# Mutating a nanobody against a toxin

The target is a toxin from an uncultured bacterium.

Target sequence: MKYLDWDEKKNQKLISERGISFEEIKVAMESGKILDNFDHSNQTHYPGQKIMAVEINGYVYLVPYVEEKKKYFLKTIIPSRKATKKYLRR

Starting nanobody, numbered sequentially: DVQLQESGGGLVQAGGSLRLSCAASGSISSFGRVGWWRQAPGKEREFVARIPSEGNTELADSVKGRFTISIDSAENTLALQMNRLKPEDTAVYYCFAQDDDSYWGQGTQVTVSS

Predicted starting complex, target first:
Amino acid sequence: MKYLDWDEKKNQKLISERGISFEEIKVAMESGKILDNFDHSNQTHYPGQKIMAVEINGYVYLVPYVEEKKKYFLKTIIPSRKATKKYLRR
Amino acid sequence: DVQLQESGGGLVQAGGSLRLSCAASGSISSFGRVGWWRQAPGKEREFVARIPSEGNTELADSVKGRFTISIDSAENTLALQMNRLKPEDTAVYYCFAQDDDSYWGQGTQVTVSS
């Protein structure tokens, strides 16, 4: 897996507002909890962005990211009831 | 809209115990995760404990062995049992729940005197 990177100001905002961090996503990815990986459907507005569906302890998070030569740059973390139902059949 | 209300905070001597409770207007077991965070003056909000939808409860290293988190499904409440309290545990404690959105309570003050 390529090196993971992110904007630390965004990470702190995610922690304070959503109680979730890019470090948690990193641990889940390293533990093999990536459930799906797909291109963003709107490539006109989000060129080169992909989305990972990541499971953390029975719940699914959508993680938009950009793939670069040496790294994945994570953009945000979106908790998703819809993705939880889709991927975990709940 | 989900409403979370904490109770049980107060002033306690170092070495003492407190039990915090969080009442939820929606079913607390329906969230992807529920938990407690705290914020001391001049510091950022920090993680204390949480219960995920599946798997083990999680506690911050600084509170392992002293704090216990639990859900009472019959009362629809989240609890935080805090034992062997230290002055550095002084903070406002916030109940937290998450599904598509993140919900925070208004907080309850815990003050640990030496």

All structures and binding effects here are computed predictions, not measurements.

## Asp99 to Lys, Asp100 to Gln, Ser102 to Asp

Problem: In the nanobody's CDR3, Asp99 forms a salt bridge with target Arg81, while Asp100 and Ser102 hydrogen-bond to the backbones of target Arg81 and Arg18, respectively. How does mutating all three compare with the start?

Solution: Predicted affinity decreases sharply, and no reliable pose emerges. Lys99 may repel target Arg81, though the mutations are not separated.

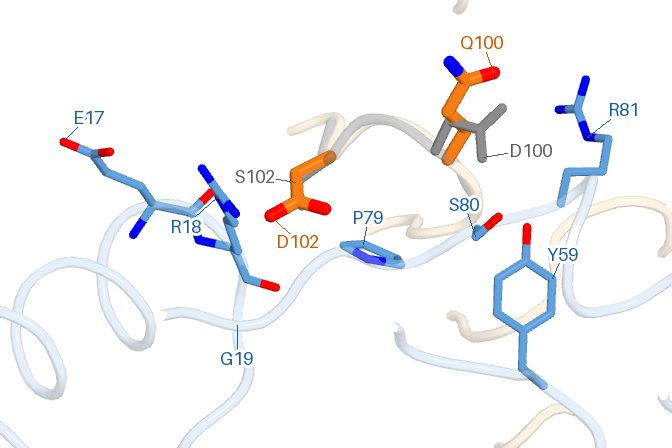
Asp100 to Gln and Ser102 to Asp, overlaid on the earlier pose near target Arg18 and Arg81, with old side chains gray, new ones orange and target residues blue. In every panel, a dashed line is a polar contact in that particular model; only those that persist from model to model count as bonds in the text.

## Asp100 to Glu, Ser102 to Asn

Problem: The same backbone bonds are at stake, but these mutations preserve charge. What happens?

Solution: The mutant ranks far lower, with an uncertain pose. Those bonds may need short side chains.

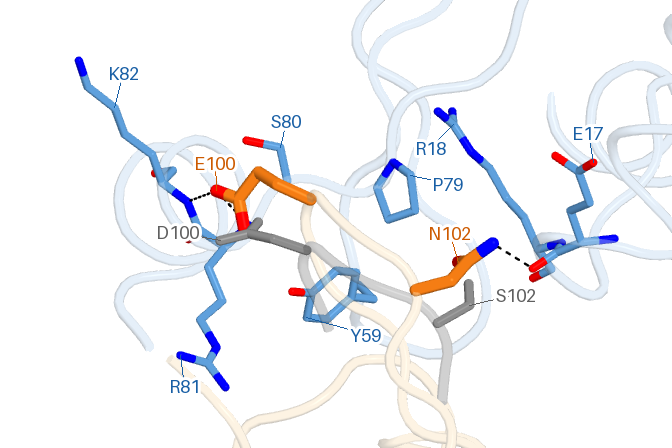
Asp100 to Glu and Ser102 to Asn near target Arg18 and Arg81.

## Ser30 to Gly, Gly32 to Ala, Pro52 to Tyr

Problem: In CDR1, Ser30 has no lasting contact and Gly32 grazes target Tyr59. In CDR2, Pro52 rests against target Asn57. How does this mutant fare?

Solution: Predicted affinity increases, making it the running best. Ala32 packs against target Tyr59 and Tyr52 against target Ile56 and Asn57, while Gly30 makes no steady contact. Binder Asn56 gains a hydrogen bond to target Asn57, though Arg33 and Glu54 each lose one. Added packing probably contributes.

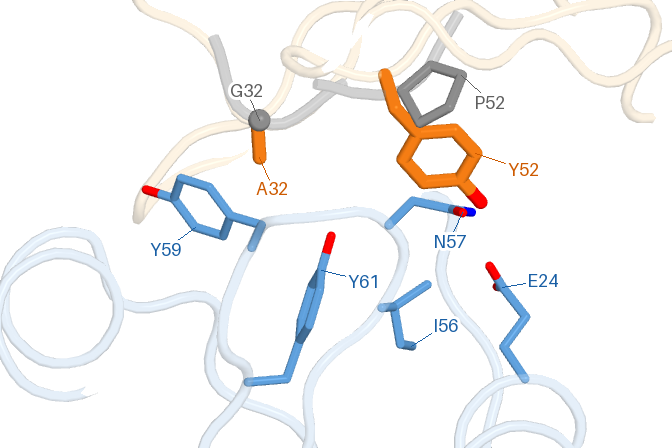
Pro52 to Tyr and Gly32 to Ala beside target Ile56, Asn57 and Tyr59.

## Arg50 to Tyr, Tyr52 to Arg

Problem: In CDR2, Arg50 pairs with target Glu24, and Tyr52 covers target Ile56 and Asn57. What does exchanging them do?

Solution: It is predicted to be very harmful, leaving no dependable pose. The relocated arginine probably replaces neither the salt bridge nor the ring's packing.

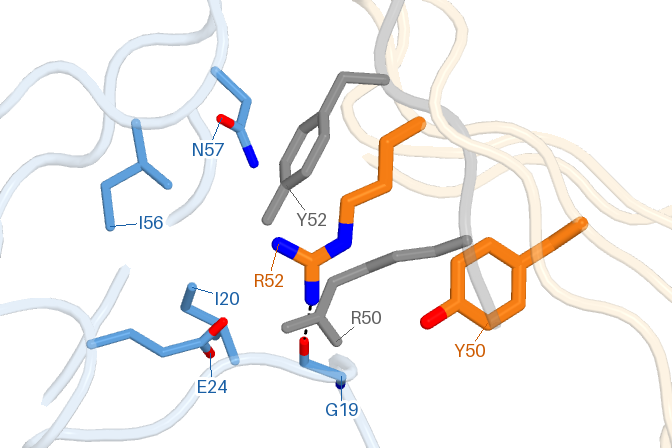
Tyr52 to Arg and Arg50 to Tyr near target Glu24, Ile56 and Asn57.

## Tyr52 to Arg, Phe96 to Met, Asp99 to Ser

Problem: Tyr52 lies against target Ile56 and Asn57, CDR3's Phe96 covers target Arg18 and Gly19, and Asp99 pairs with target Arg81. What follows from replacing them?

Solution: A much weaker binder is expected, and its placement is unclear. Losing two rings and a charge pair may all contribute.

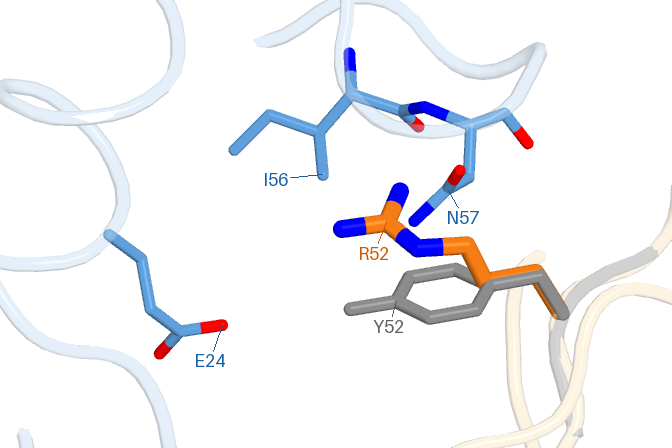
Tyr52 to Arg, overlaid on the earlier pose near target Ile56 and Asn57.

## Ser29 to Leu, Glu54 to Asn

Problem: CDR1's Ser29 has no steady partner, while CDR2's Glu54 leans on target Asn57. Where does this mutant rank?

Solution: It ranks higher and becomes the running best. Leu29 stays uninvolved, Asn54 keeps the contact, and Asp100 gains a hydrogen bond to target Tyr59. Removing a negative charge that initially lay near target Glu55 may help, but neither mutation is tested alone.

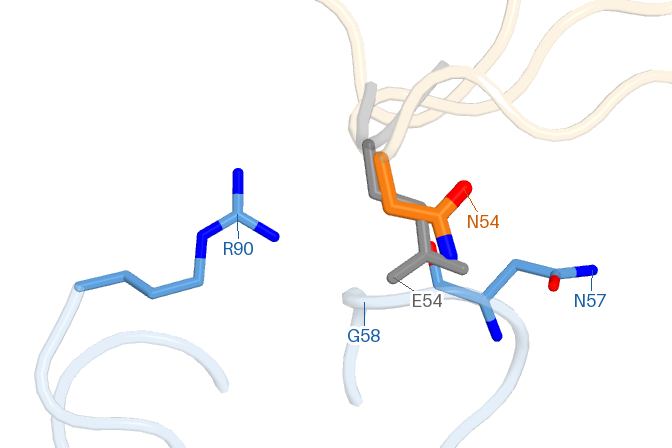
Glu54 to Asn beside target Asn57 and Gly58.

## Phe96 to Gly, Asp100 to Gln

Problem: Phe96 covers target Arg18 and Gly19. Asp100 now touches target Ser80 and hydrogen-bonds to target Tyr59 and the Arg81 backbone. What do the replacements do?

Solution: Predicted affinity decreases steeply, with no trustworthy pose. Glycine probably leaves a cavity, and glutamine may fit Asp100's bonding site poorly.

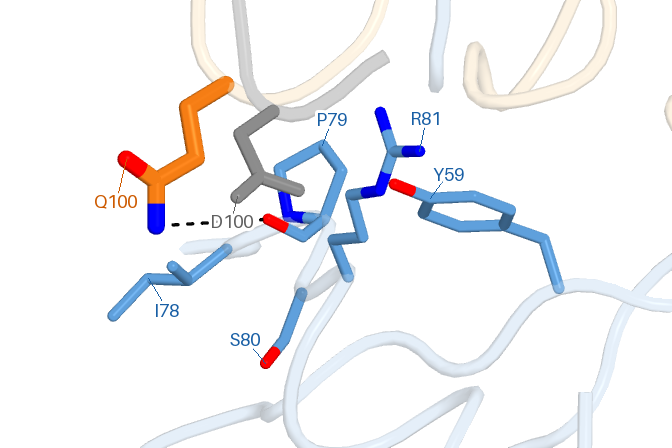
Asp100 to Gln near target Tyr59, Ser80 and Arg81.

## Ala32 to Thr, Asp100 to Tyr

Problem: Both old residues touch target Tyr59, Ala32 by packing and Asp100 by a hydrogen bond. What is the effect of enlarging them?

Solution: The mutant ranks far lower and cannot be placed reliably. Crowding around that target ring is plausible.

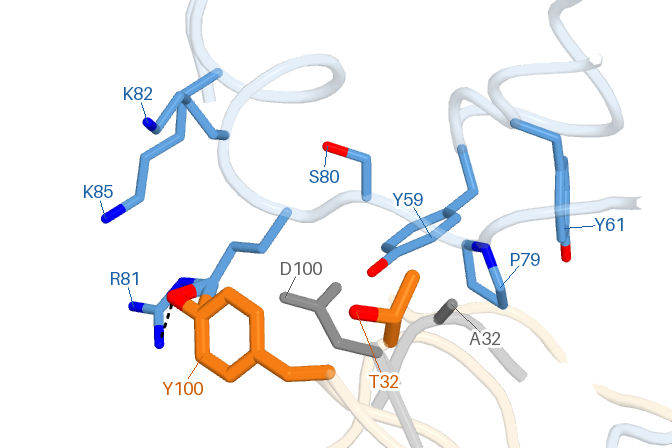
Asp100 to Tyr and Ala32 to Thr around target Tyr59 and Arg81.

## Tyr52 to Trp, Glu58 to Ser

Problem: In CDR2, Tyr52 packs against target Ile56 and Asn57, while Glu58 only brushes the latter. How does affinity respond?

Solution: Predicted affinity decreases greatly. Trp52 additionally reaches target Tyr61, and Ser58 has no steady contact. Arg33 and Arg50 gain target backbone bonds, but the Arg33 salt bridge to target Glu24 disappears, as do hydrogen bonds from Asp100 to target Tyr59 and framework Arg45 to target Ser16. The larger ring may shift the interface.

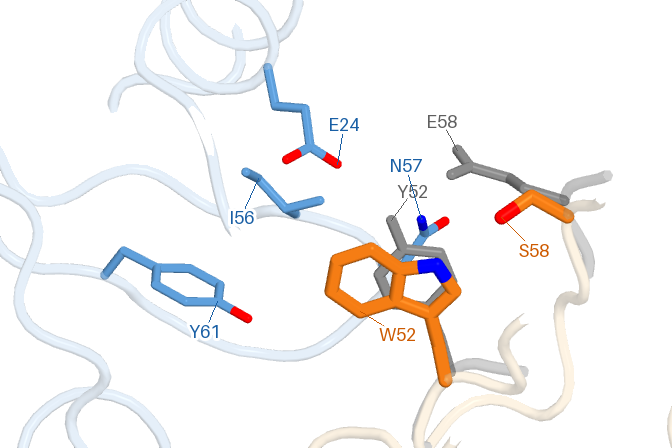
Tyr52 to Trp and Glu58 to Ser near target Ile56, Asn57 and Tyr61.

## Asn56 to Asp, Asp100 to Ser

Problem: CDR2's Asn56 hydrogen-bonds to target Asn57, and Asp100 links target Tyr59 and Arg81. What does this pair of mutations do?

Solution: It is predicted to be very harmful, and the pose is unresolved. Asp56 gives up a hydrogen-bond donor, and serine may be unable to span Asp100's partners.

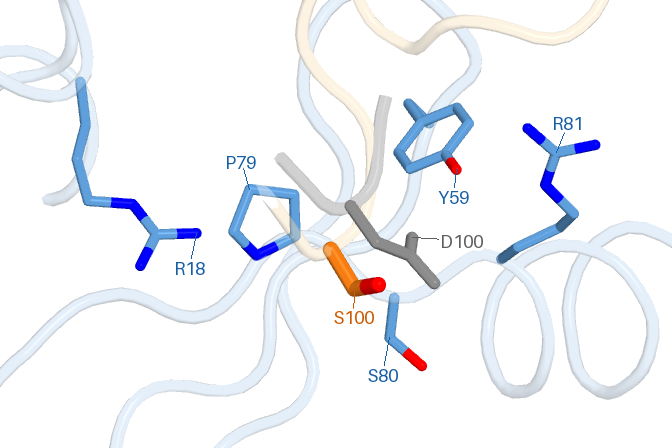
Asp100 to Ser near target Tyr59 and Arg81.

## Ala32 to Ile, Arg33 to His, Ser102 to Asp

Problem: Ala32 touches target Tyr59, CDR1's Arg33 bonds to target Glu24 and the Gly19 backbone, and Ser102 bonds to the target's Arg18 backbone. What is expected?

Solution: A far weaker binder is expected, with no settled pose. Among other possible causes, histidine lacks arginine's reach and dependable charge.

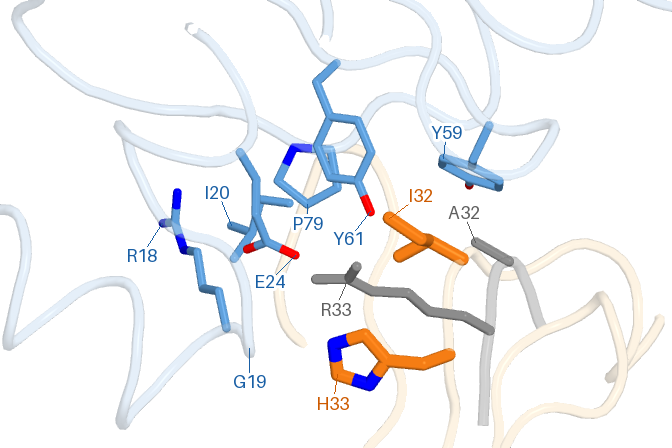
Ala32 to Ile and Arg33 to His near target Gly19, Glu24 and Tyr59.

## Asn54 to Tyr, Asp99 to Glu

Problem: Asn54 rests on target Asn57, and Asp99 pairs with target Arg81. How do larger residues fare?

Solution: They rank far lower, without a credible pose. Glutamate retains the charge, so size may be the trouble at either site.

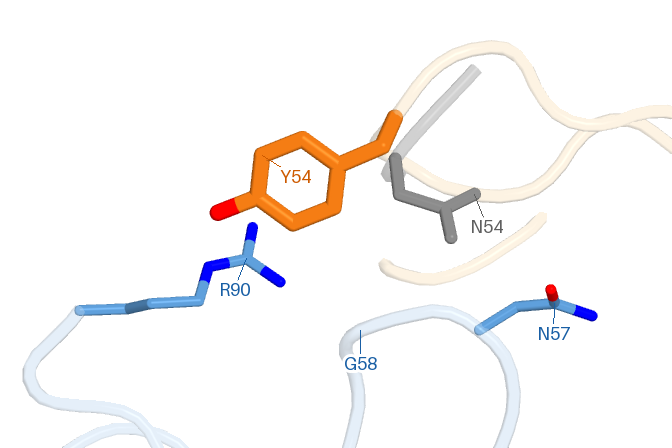
Asn54 to Tyr, overlaid on the earlier pose beside target Asn57 and Gly58.

## Tyr52 to Trp, Ser102 to Gly

Problem: Tyr52 covers target Ile56 and Asn57, and Ser102 bonds to the target's Arg18 backbone. What if one grows and the other shrinks?

Solution: Predicted affinity decreases sharply, and the docking is uncertain. Tryptophan may again be too bulky, and glycine has no hydroxyl to offer.

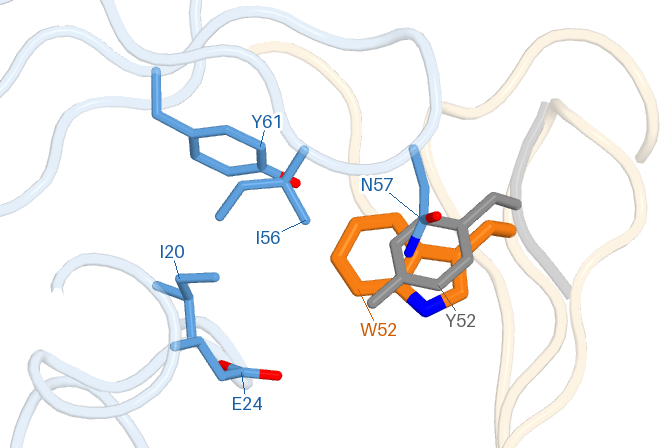
Tyr52 to Trp near target Ile56, Asn57 and Tyr61.

## Asp99 to Lys, Ser102 to Thr

Problem: Asp99 pairs with target Arg81, and Ser102 sits against target Arg18. Where does this mutant rank?

Solution: It ranks far lower, with no convincing pose. Charge repulsion from Lys99 or crowding by threonine's methyl group could be responsible.

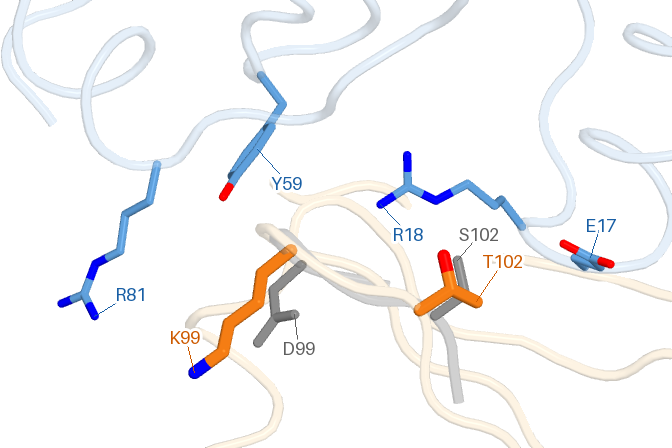
Asp99 to Lys and Ser102 to Thr near target Arg81 and Arg18.

## Arg33 to Ala, Asp99 to Pro

Problem: Arg33 and Asp99 form salt bridges with target Glu24 and Arg81, respectively. What does neutralizing both do?

Solution: The change is predicted to be very harmful, leaving the pose in doubt. Neither bridge can form, and proline may distort CDR3.

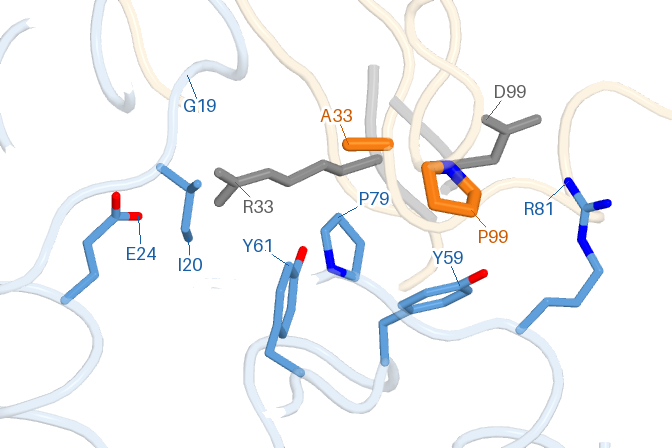
Asp99 to Pro and Arg33 to Ala near target Arg81 and Glu24.

## Arg50 to Tyr, Asn54 to Gln

Problem: Arg50 pairs with target Glu24, and Asn54 touches target Asn57. How does this mutant compare?

Solution: It is expected to be a much weaker binder. Tyr50 and Gln54 bond to the backbones of target Gly19 and Gly58, respectively, and Gln98 bonds to target Tyr61. These gains apparently cannot offset losing Arg50's salt bridge and the contacts of Tyr52 with target Ile56, Asp100 with target Tyr59 and Arg45 with target Ser16.

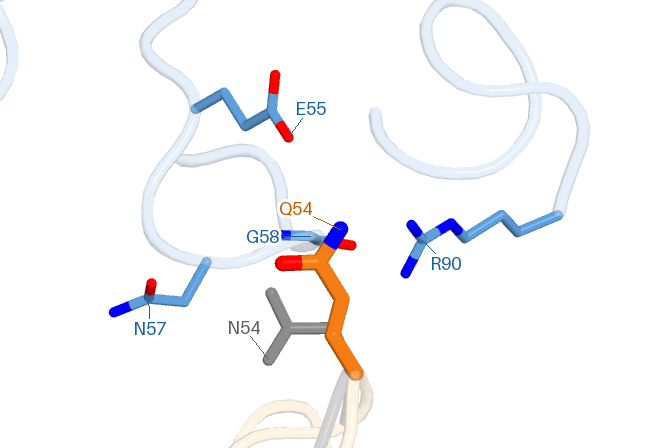
Asn54 to Gln beside target Asn57 and Gly58.

## Tyr52 to Ala, Ser102 to Thr

Problem: Tyr52 packs against target Ile56 and Asn57, and Ser102 against target Arg18. What results from these replacements?

Solution: Predicted affinity decreases greatly, and no firm pose is found. Alanine probably sacrifices packing, while threonine may crowd the target helix.

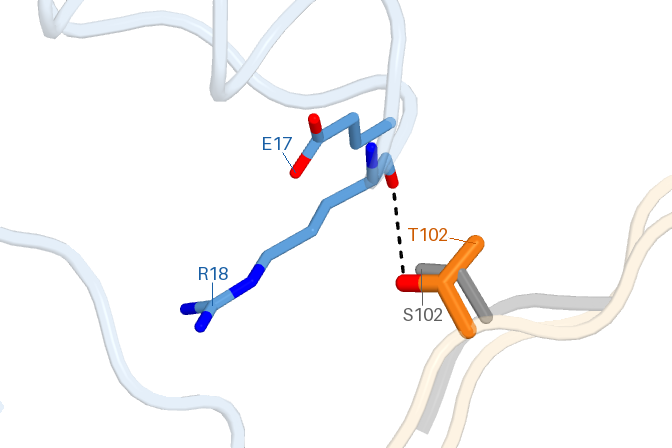
Ser102 to Thr beside target Glu17 and Arg18.

## Ala32 to Glu, Arg33 to Leu

Problem: Ala32 touches target Tyr59, and Arg33 bonds to target Gly19 and Glu24. How does CDR1 take these mutations?

Solution: The mutant ranks far lower, its position unclear. Leucine cannot make arginine's polar bonds, and glutamate may suit the target ring poorly.

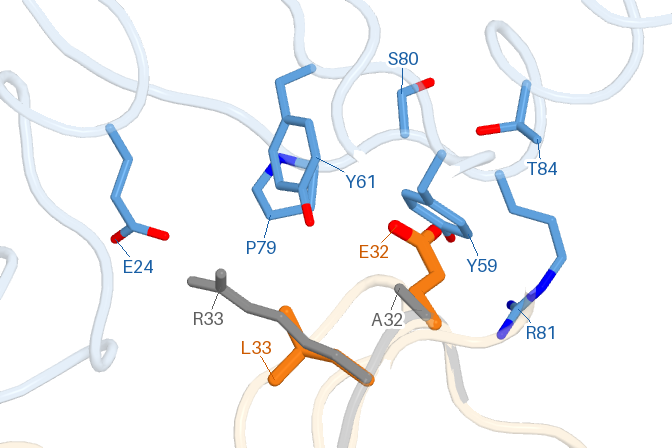
Ala32 to Glu and Arg33 to Leu, overlaid on the earlier pose near target Glu24 and Tyr59.

## Ser53 to Leu, Gln98 to Leu

Problem: CDR2's Ser53 skims target Asn57 and Gly58. CDR3's Gln98 touches target Pro79 and bonds to the target's Arg18 backbone. What do two leucines do?

Solution: Predicted affinity increases, giving a new running best. Leu53 packs against target Tyr59, and Leu98 keeps the Pro79 contact without the hydrogen bond. Arg33 regains a bond to target Tyr61, Asn54 gains a backbone bond with target Asn57, and Ser102's bond moves to target Glu17. Tyr52 leaves target Ile56, and Asp99 loses its salt bridge. Nonpolar packing against the two target rings plausibly outweighs these losses.

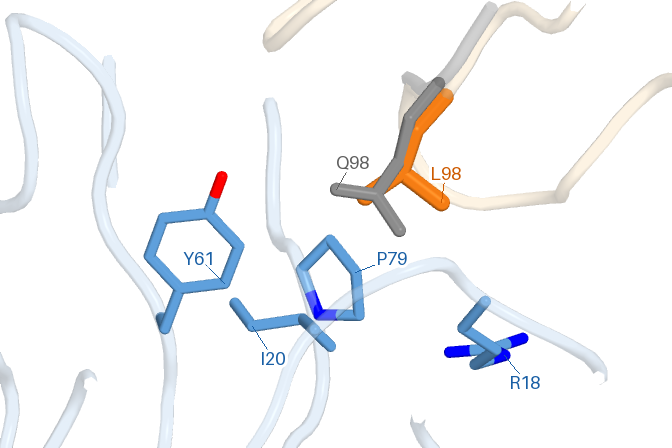
Gln98 to Leu near target Arg18 and Pro79.

## What the predictions favor

The overall best design ranks far higher than the start and has a confidently predicted interface. It carries Ser29 to Leu, Ser30 to Gly, Gly32 to Ala, Pro52 to Tyr, Ser53 to Leu, Glu54 to Asn and Gln98 to Leu.

Final sequence: DVQLQESGGGLVQAGGSLRLSCAASGSILGFARVGWWRQAPGKEREFVARIYLNGNTELADSVKGRFTISIDSAENTLALQMNRLKPEDTAVYYCFALDDDSYWGQGTQVTVSS

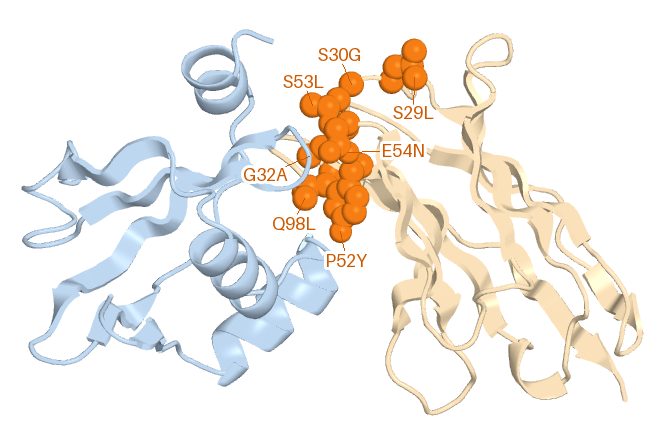
The final complex, with the target pale blue, the binder pale orange and changed side chains as orange spheres.

Because mutations always come in groups, each positional preference is an inference. The predictions favor Arg33 reaching target Gly19, Glu24 and Tyr61, and the short, acidic Asp100 linking target Tyr59 and Arg81. Around target Asn57, they favor a tyrosine ring at binder position 52 and neutral asparagines at 54 and 56.

Nonpolar residues supply much of the packing: Ala32 and Leu53 on target Tyr59, Leu98 on target Pro79, Phe96 on target Arg18 and Gly19, and framework Trp37 on target Ile15 and Gly19. Ser102 and Trp104 bond to the target's Glu17 backbone, and Gly30's backbone bonds to target Arg81.

The predictions argue against replacing Arg33, Phe96, Asp100 or Ser102, going beyond alanine's size at 32, or exchanging Tyr52 for tryptophan, arginine or alanine. They also caution against changing Arg50 or Asp99: neither keeps its salt bridge in the final pose, yet every mutant replacing either ranks far lower.